The target is a DUF4397 domain-containing protein from a Xanthomonadales bacterium: MKIVYRYVLLASLVGLGGCGGKDIQLAIDGQSDAMNAVSAFVVPNSQGGHSIQITNYPVDMGASYDYGKIRPTEPGHYRLDLNVIKAPAAGKVPLSVGEYAPRPGNQSPKDKLVWARLMRFEEGSEQKVVDLSGDAFEGSVSITSADGDAVSGRIDVSDGKSSIRGDFSAKLLN

The starting design is a 70-residue minibinder: SLFDLPKVGDPERDRALRERLREIERAAREKGRDEDEVEQGAQNIKYIYLDDPDAALRAAAAFLAEIRAR

Here is the predicted structure of the unmutated complex.
Amino acid sequence: MKIVYRYVLLASLVGLGGCGGKDIQLAIDGQSDAMNAVSAFVVPNSQGGHSIQITNYPVDMGASYDYGKIRPTEPGHYRLDLNVIKAPAAGKVPLSVGEYAPRPGNQSPKDKLVWARLMRFEEGSEQKVVDLSGDAFEGSVSITSADGDAVSGRIDVSDGKSSIRGDFSAKLLN
Amino acid sequence: SLFDLPKVGDPERDRALRERLREIERAAREKGRDEDEVEQGAQNIKYIYLDDPDAALRAAAAFLAEIRAR
Repeated sequence: MKIVYRYVLLASLVGLGGCGGKDIQLAIDGQSDAMNAVSAFVVPNSQGGHSIQITNYPVDMGASYDYGKIRPTEPGHYRLDLNVIKAPAAGKVPLSVGEYAPRPGNQSPKDKLVWARLMRFEEGSEQKVVDLSGDAFEGSVSITSADGDAVSGRIDVSDGKSSIRGDFSAKLLN
Repeated sequence: SLFDLPKVGDPERDRALRERLREIERAAREKGRDEDEVEQGAQNIKYIYLDDPDAALRAAAAFLAEIRAR
């Protein structure tokens, strides 16, 4: 059947990553795509928050975050950047398990998802193709476990035309 | 922009936040720092400011020191 074969072929292309890795499902202005989470890092910042960086290409980061190593450089490269914060601090704090949302309410601590942004290499440079920021999107990023430097999480965010959904495993950096 | 700032109704703190973010922007430009890193730090500071202005100002000072050290 034409439709069944097309879905099976699409699943086979995405499923290579899904069978052996973590596939993240994408919608970019209504166009479906996927990225296999090949490298992933959690980067603490000096404001008590964390950046979660997920790429569909391998990155040899080392112990400390280096933006120059993570930049996409080829067509087909995706970089996903999630920015989460639980409680304000002057300095780095441990990563907390929990659900981070664009509108966490007035409860303290506030588990805020500051943004979910997707960059793609196209036309010779990195382009921001999804920008879910502020209060104009729904869903959450969850940290489901944080054991030593091993972090697991889930993404489910959308503004109705663009979306990012999937699971990830990441290494917590210093 | 860094100057679309939250306000808490305290003119001295609102001004201090603006000055700290201007310092961060200048230092980042001088050091040739990555635009995404600077924007991330600034957005976190703005988010903190609405809940705890003094913590945000301390976080801004810490971020500025980090930028200058690298």

The site spans a group of the target's strands, bearing Arg79, Asn83, Ile85, Trp115 and Arg117, together with helical Tyr67 and the loops around Ser46, Gln47 and Pro88. The binder initially meets it mostly through helix 2. All structures and binding effects here are model predictions, and experiments might show something different. Each design is compared with its parent, the best design up to that point.

True or false: I45Q would boost the binder's predicted affinity for the target. False; predicted affinity goes down. In the parent, Ile45 on helix 2 rests against the target's Gln47. With glutamine there, the model cannot place the binder with confidence. A polar amide may be a poor substitute for a hydrophobic side chain that could support both this contact and the binder's fold. Ile45 stays.

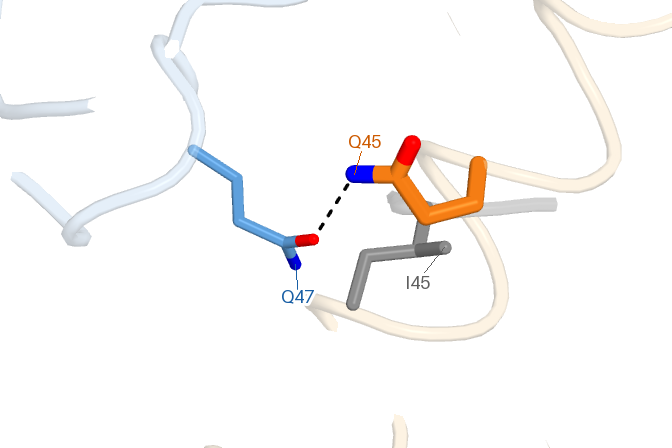
The I45Q mutation beside target Gln47, with the old side chain in gray, the new one in orange and target residues in blue. These views use one predicted model apiece and draw its polar contacts as dashes; some don't hold up in repeat predictions, and the text doesn't count them.

What would you expect if R58A were applied to the binder and modelled against the target? Expect much stronger binding in the prediction. Neither arginine nor alanine at this helix 3 position makes a lasting contact with the target, so the contacts do not explain the gain. Alanine suits helices, and removing a long, charged side chain may let this one settle nearer the target's Ala90 loop. R58A is carried forward.

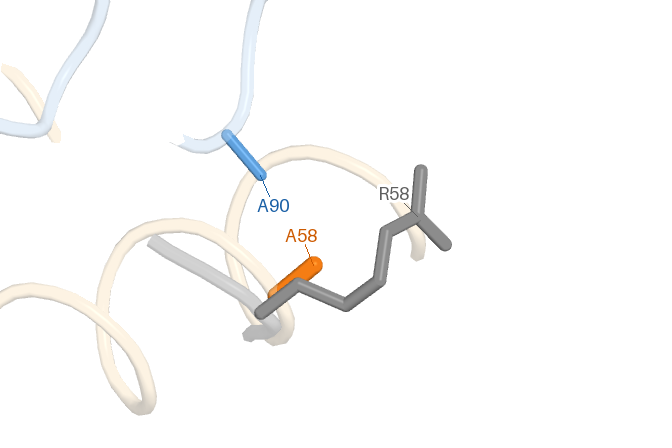
The R58A mutation, shown with target Ala90.

Do G41D and I48A together strengthen the binder's modelled hold on the target? No, predicted binding gets much weaker. Both lie on helix 2, where Gly41 grazes the target's Gln47 and Ile48 leans on its Pro88. The double mutant has no reliable placement. Aspartate adds bulk and charge where there may be little room, while alanine removes hydrophobic surface. Either could be responsible, and neither is kept.

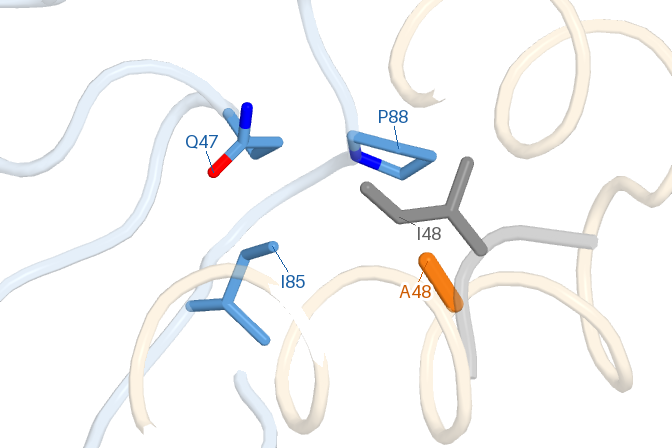
The I48A mutation, shown with target Gln47, Ile85 and Pro88.

Does E37D make this a weaker binder in the model? Yes, weaker. Position 37 on helix 2 has no persistent target contact in either the parent or the variant, which leaves the cause open. Aspartate keeps the charge but is shorter and less comfortable in a helix, so it may unsettle the start of helix 2. Glu37 remains.

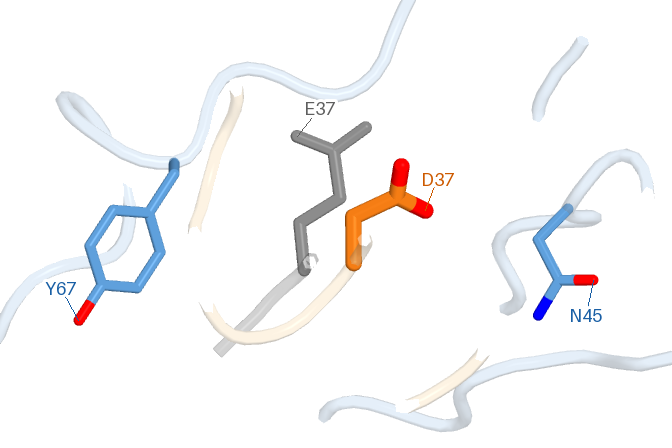
The E37D mutation, shown with target Asn45 and Tyr67.

Is the A55L variant predicted to strengthen or weaken binding to the target? It is predicted to strengthen it. Ala55 on helix 3 makes no regular contact, whereas leucine reaches the target's Pro88 and Ala89. Farther along the helix, the binder's Ala62 now meets the target's Ala90. This proline- and alanine-rich loop offers a nonpolar surface, which probably rewards the larger hydrophobic side chain. The A55L design becomes the parent.

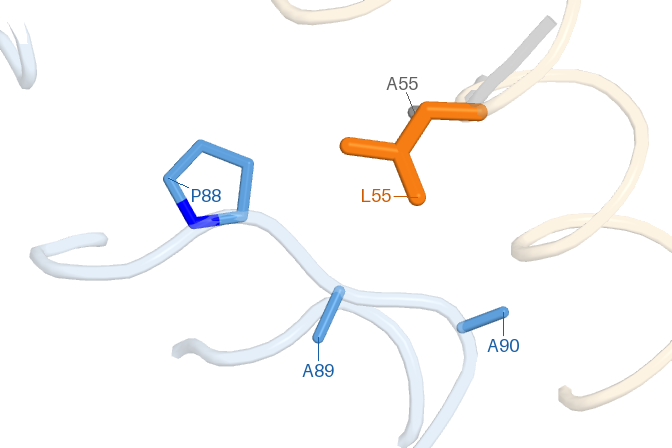
The A55L mutation, shown with target Pro88, Ala89 and Ala90.

In the computational model, does F63V tighten or loosen the complex? It loosens the complex greatly. Phe63 on helix 3 only brushes the target's Ser46 and Gln47, yet with valine the model finds no dependable arrangement. So light a contact hardly accounts for the loss. The ring may also fill space between the binder's helices, which the smaller, less helix-friendly valine could not do. Phe63 is retained.

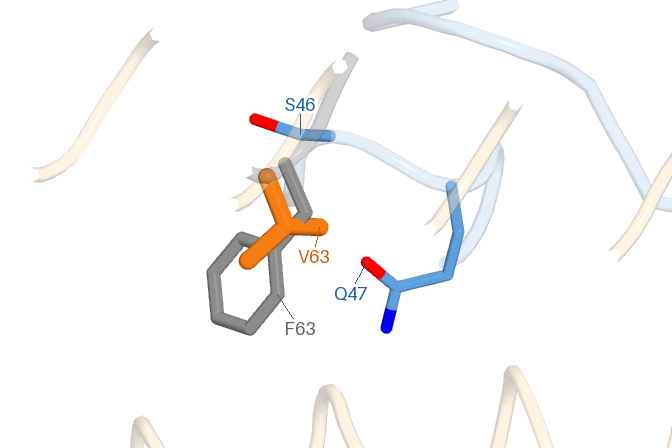
The F63V mutation, shown with target Ser46 and Gln47.

True or false: D52A combined with A62E would raise predicted affinity. True, it goes up. Binder position 52, in the loop before helix 3, makes no stable target contact before or after. On helix 3, Ala62 sits against the target's Ala90, while the replacing glutamate lightly skims its Ser46, Ala90 and Gly91. The longer, polar side chain may suit this edge of the site, but no clear new bond explains the gain, and the credit cannot be divided. Both mutations are carried forward.

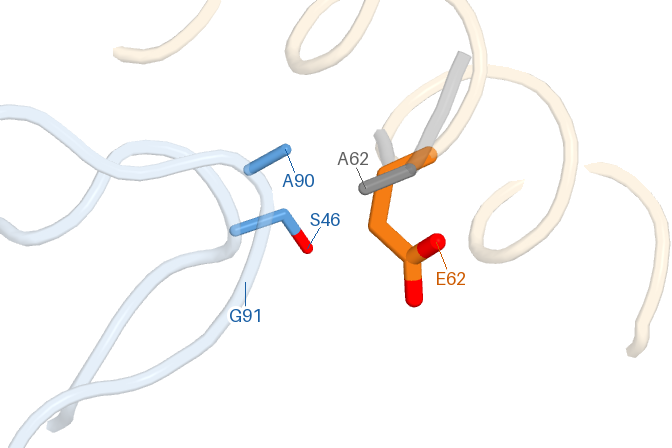
The A62E mutation, shown with target Ser46, Ala90 and Gly91.

What would you expect from modelling R13L against the target? Expect much weaker predicted binding. Position 13 on helix 1 stays clear of the target with either residue, yet the binder shifts. Its Asp34 and Asp36 lose salt bridges to the target's Arg71 and Arg79, respectively, and its Glu37 leaves the target's Tyr67. Binder Asp36 pairs with target Lys128 instead, and binder Tyr47 gains a contact with target Pro109 and a hydrogen bond to Lys112, evidently without making up the loss. Arg13 may help maintain the binder's shape, and it stays.

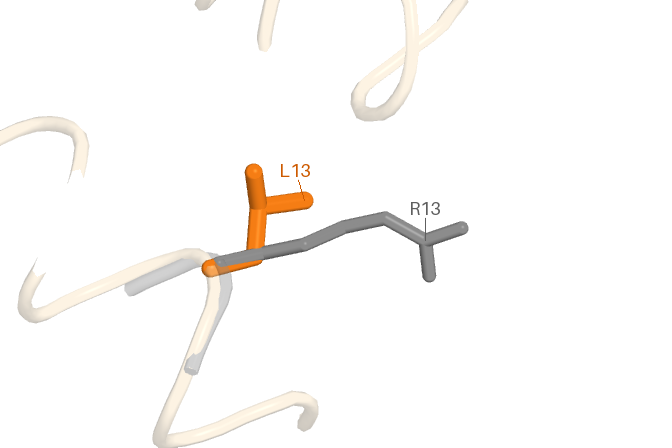
The R13L mutation, with the old binder laid onto the new pose and no target residue near enough to draw.

Does A65E strengthen the computed grip on the target? No, predicted binding stays roughly where it was. Neither side chain at this helix 3 position engages the target, and both suit a helix, which may explain the tolerance. The hydrogen bond from binder Gln40 to target Ser51 disappears with little apparent cost. The parent is unchanged.

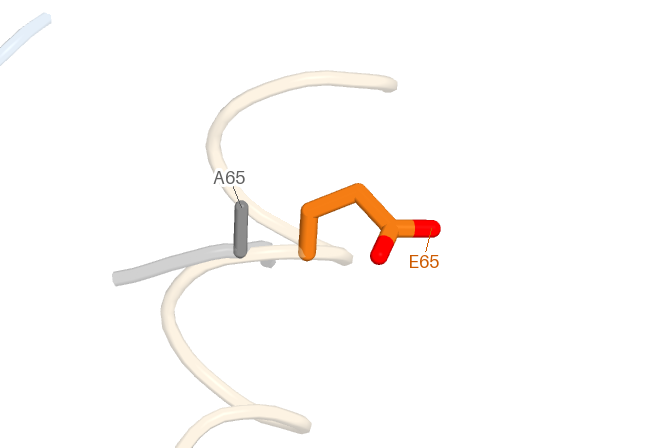
The A65E mutation, with no target residue close enough to be drawn.

Does pairing R13L with L21M make this a weaker binder in the prediction? Yes, much weaker. Neither helix 1 position holds a target contact before or after, but the binder again moves and loses the same links to the target's Arg71, Arg79 and Tyr67. This time binder Asp34 pairs with target Arg79, and binder Asp36 with target Arg117 and Lys128. R13L alone produces a similar loss, so it is the likely cause, and methionine offers no rescue. Both are dropped.

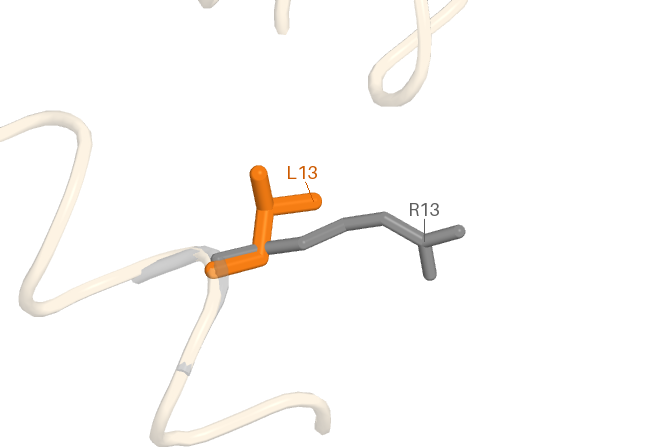
The R13L mutation in the double mutant, with the old binder laid onto the new pose and no target residue within drawing range.

Is the I48V variant predicted to strengthen or weaken binding? It is predicted to weaken it greatly. Valine still touches the target's Pro88, and binder Ile45 picks up a contact with target Gln47. However, binder Leu55 loses target Ala89, and binder Gln40 loses its hydrogen bond to target Ser51. Valine is only one carbon smaller, which suggests that the fit of helices 2 and 3 against the Pro88 loop depends on isoleucine's full volume. Ile48 is kept.

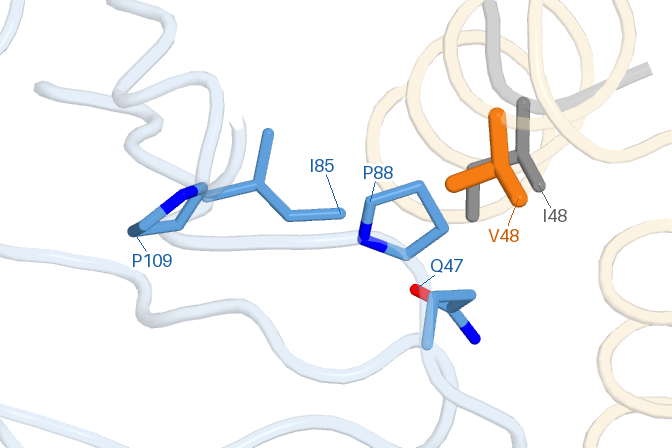
The I48V mutation, shown with target Gln47, Ile85, Pro88 and Pro109.

In the model, do Q43D and E62S together tighten or loosen the complex? They loosen it greatly. On helix 2, Asp43 preserves glutamine's contact with the target's Trp115 and adds a salt bridge to its Arg117. Meanwhile binder Glu39 loses both of those partners, and binder Asn44 loses target Ile85. On helix 3, Ser62 rests on target Ala90 in place of glutamate's light, broader touch. The new acid may simply displace Glu39, though the mutations cannot be judged separately. Neither is adopted.

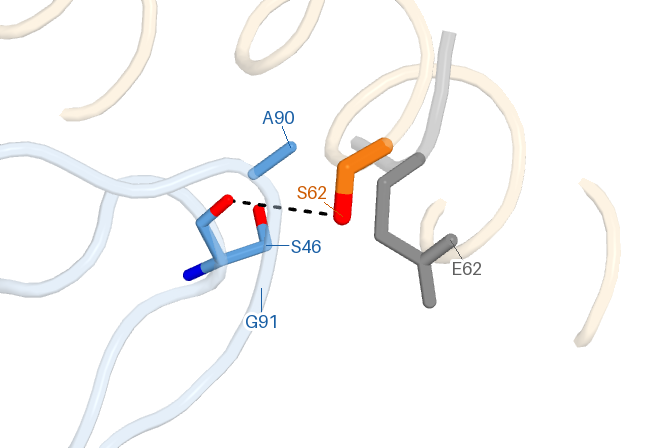
The E62S mutation, shown with target Ser46, Ala90 and Gly91.

True or false: Q40M would boost predicted affinity. False; it goes down. Gln40 on helix 2 hydrogen-bonds to the target's Ser51 and Tyr67 while lying against its Asn83 and Trp115. Methionine touches Ser51, Asn83 and Trp115 but forms neither hydrogen bond. This partly polar patch appears to prefer an amide to a nonpolar chain of similar size, so Gln40 stays.

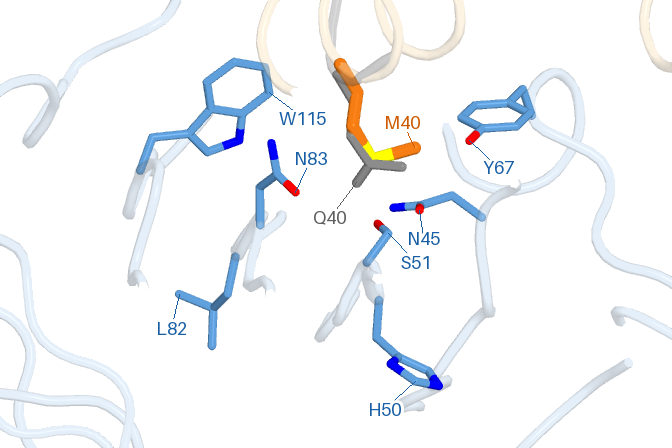
The Q40M mutation, shown with target residues including Ser51, Tyr67, Asn83 and Trp115.

What would you expect if G41R and A59L were modelled together? Expect much weaker predicted binding. In the parent, Gly41 on helix 2 just reaches the target's Gln47, and Ala59 on helix 3 nestles against its Gln47 and Ala90. With both enlarged, the model gives no trustworthy position for the binder. Crowding around the target's Gln47 is plausible, though it could come from either mutation. Both are discarded.

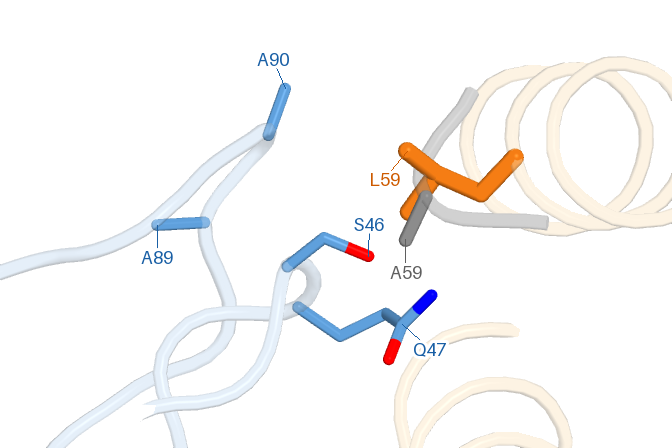
The A59L mutation, shown with target Ser46, Gln47, Ala89 and Ala90.

Do Q40F and I48A together strengthen the modelled hold on the target? No, predicted binding gets much weaker. Phe40 spreads across the target's Asn45, Gly49, His50, Ser51, Asn83 and Trp115 but gives up glutamine's hydrogen bonds. Ala48 still touches target Pro88. Binder Ile45 and Phe63 gain contacts with target Gln47, while binder Asn44 loses its hydrogen bond to that residue. Both mutations echo single changes that fare poorly, Q40M and I48V, so both may contribute despite the added contacts. The parent stands.

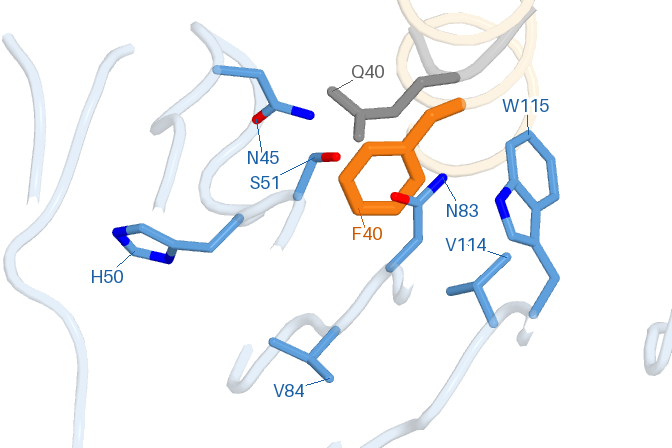
The Q40F mutation, shown with target residues including Asn45, His50, Ser51, Asn83 and Trp115.

The best design carries D52A, A55L, R58A and A62E, and is predicted to bind far better than the starting design, with a confidently modelled interface: SLFDLPKVGDPERDRALRERLREIERAAREKGRDEDEVEQGAQNIKYIYLDAPDLALAAAAEFLAEIRAR

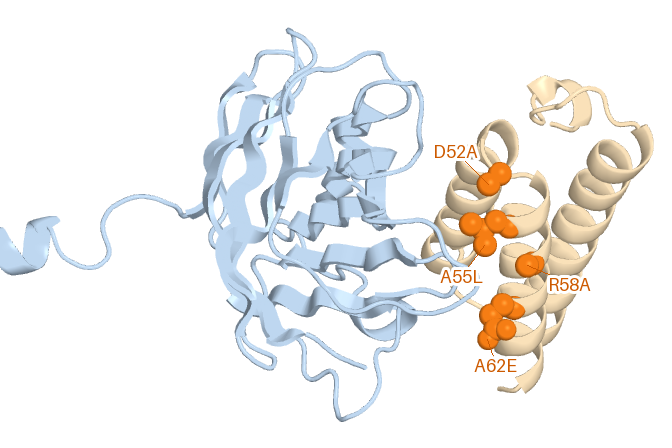
The whole final complex, with the target in pale blue, the binder in pale orange and side chains that differ from the start as orange spheres.

For this target, the predictions favor acidic binder residues at one end of the site, with Asp34, Asp36 and Glu39 facing the target's Arg71, Arg79 and Arg117, respectively. In the middle they favor amides: binder Gln40 bonds to target Ser51 and Tyr67, and binder Asn44 to target Gln47 and Asn83. At the other end they favor substantial hydrophobic side chains, the binder's Ile48 and Leu55, against the target's Pro88 loop.

The predictions also favor alanine over arginine at binder position 58, and keeping the binder's Arg13, Glu37, Ile45 and Phe63, whose value may be partly structural. They argue against nonpolar replacements for Gln40 and against shrinking Ile48. More tentatively, since the evidence comes from paired mutations, they favor keeping binder positions 41 and 59 small and avoiding an extra acid at position 43.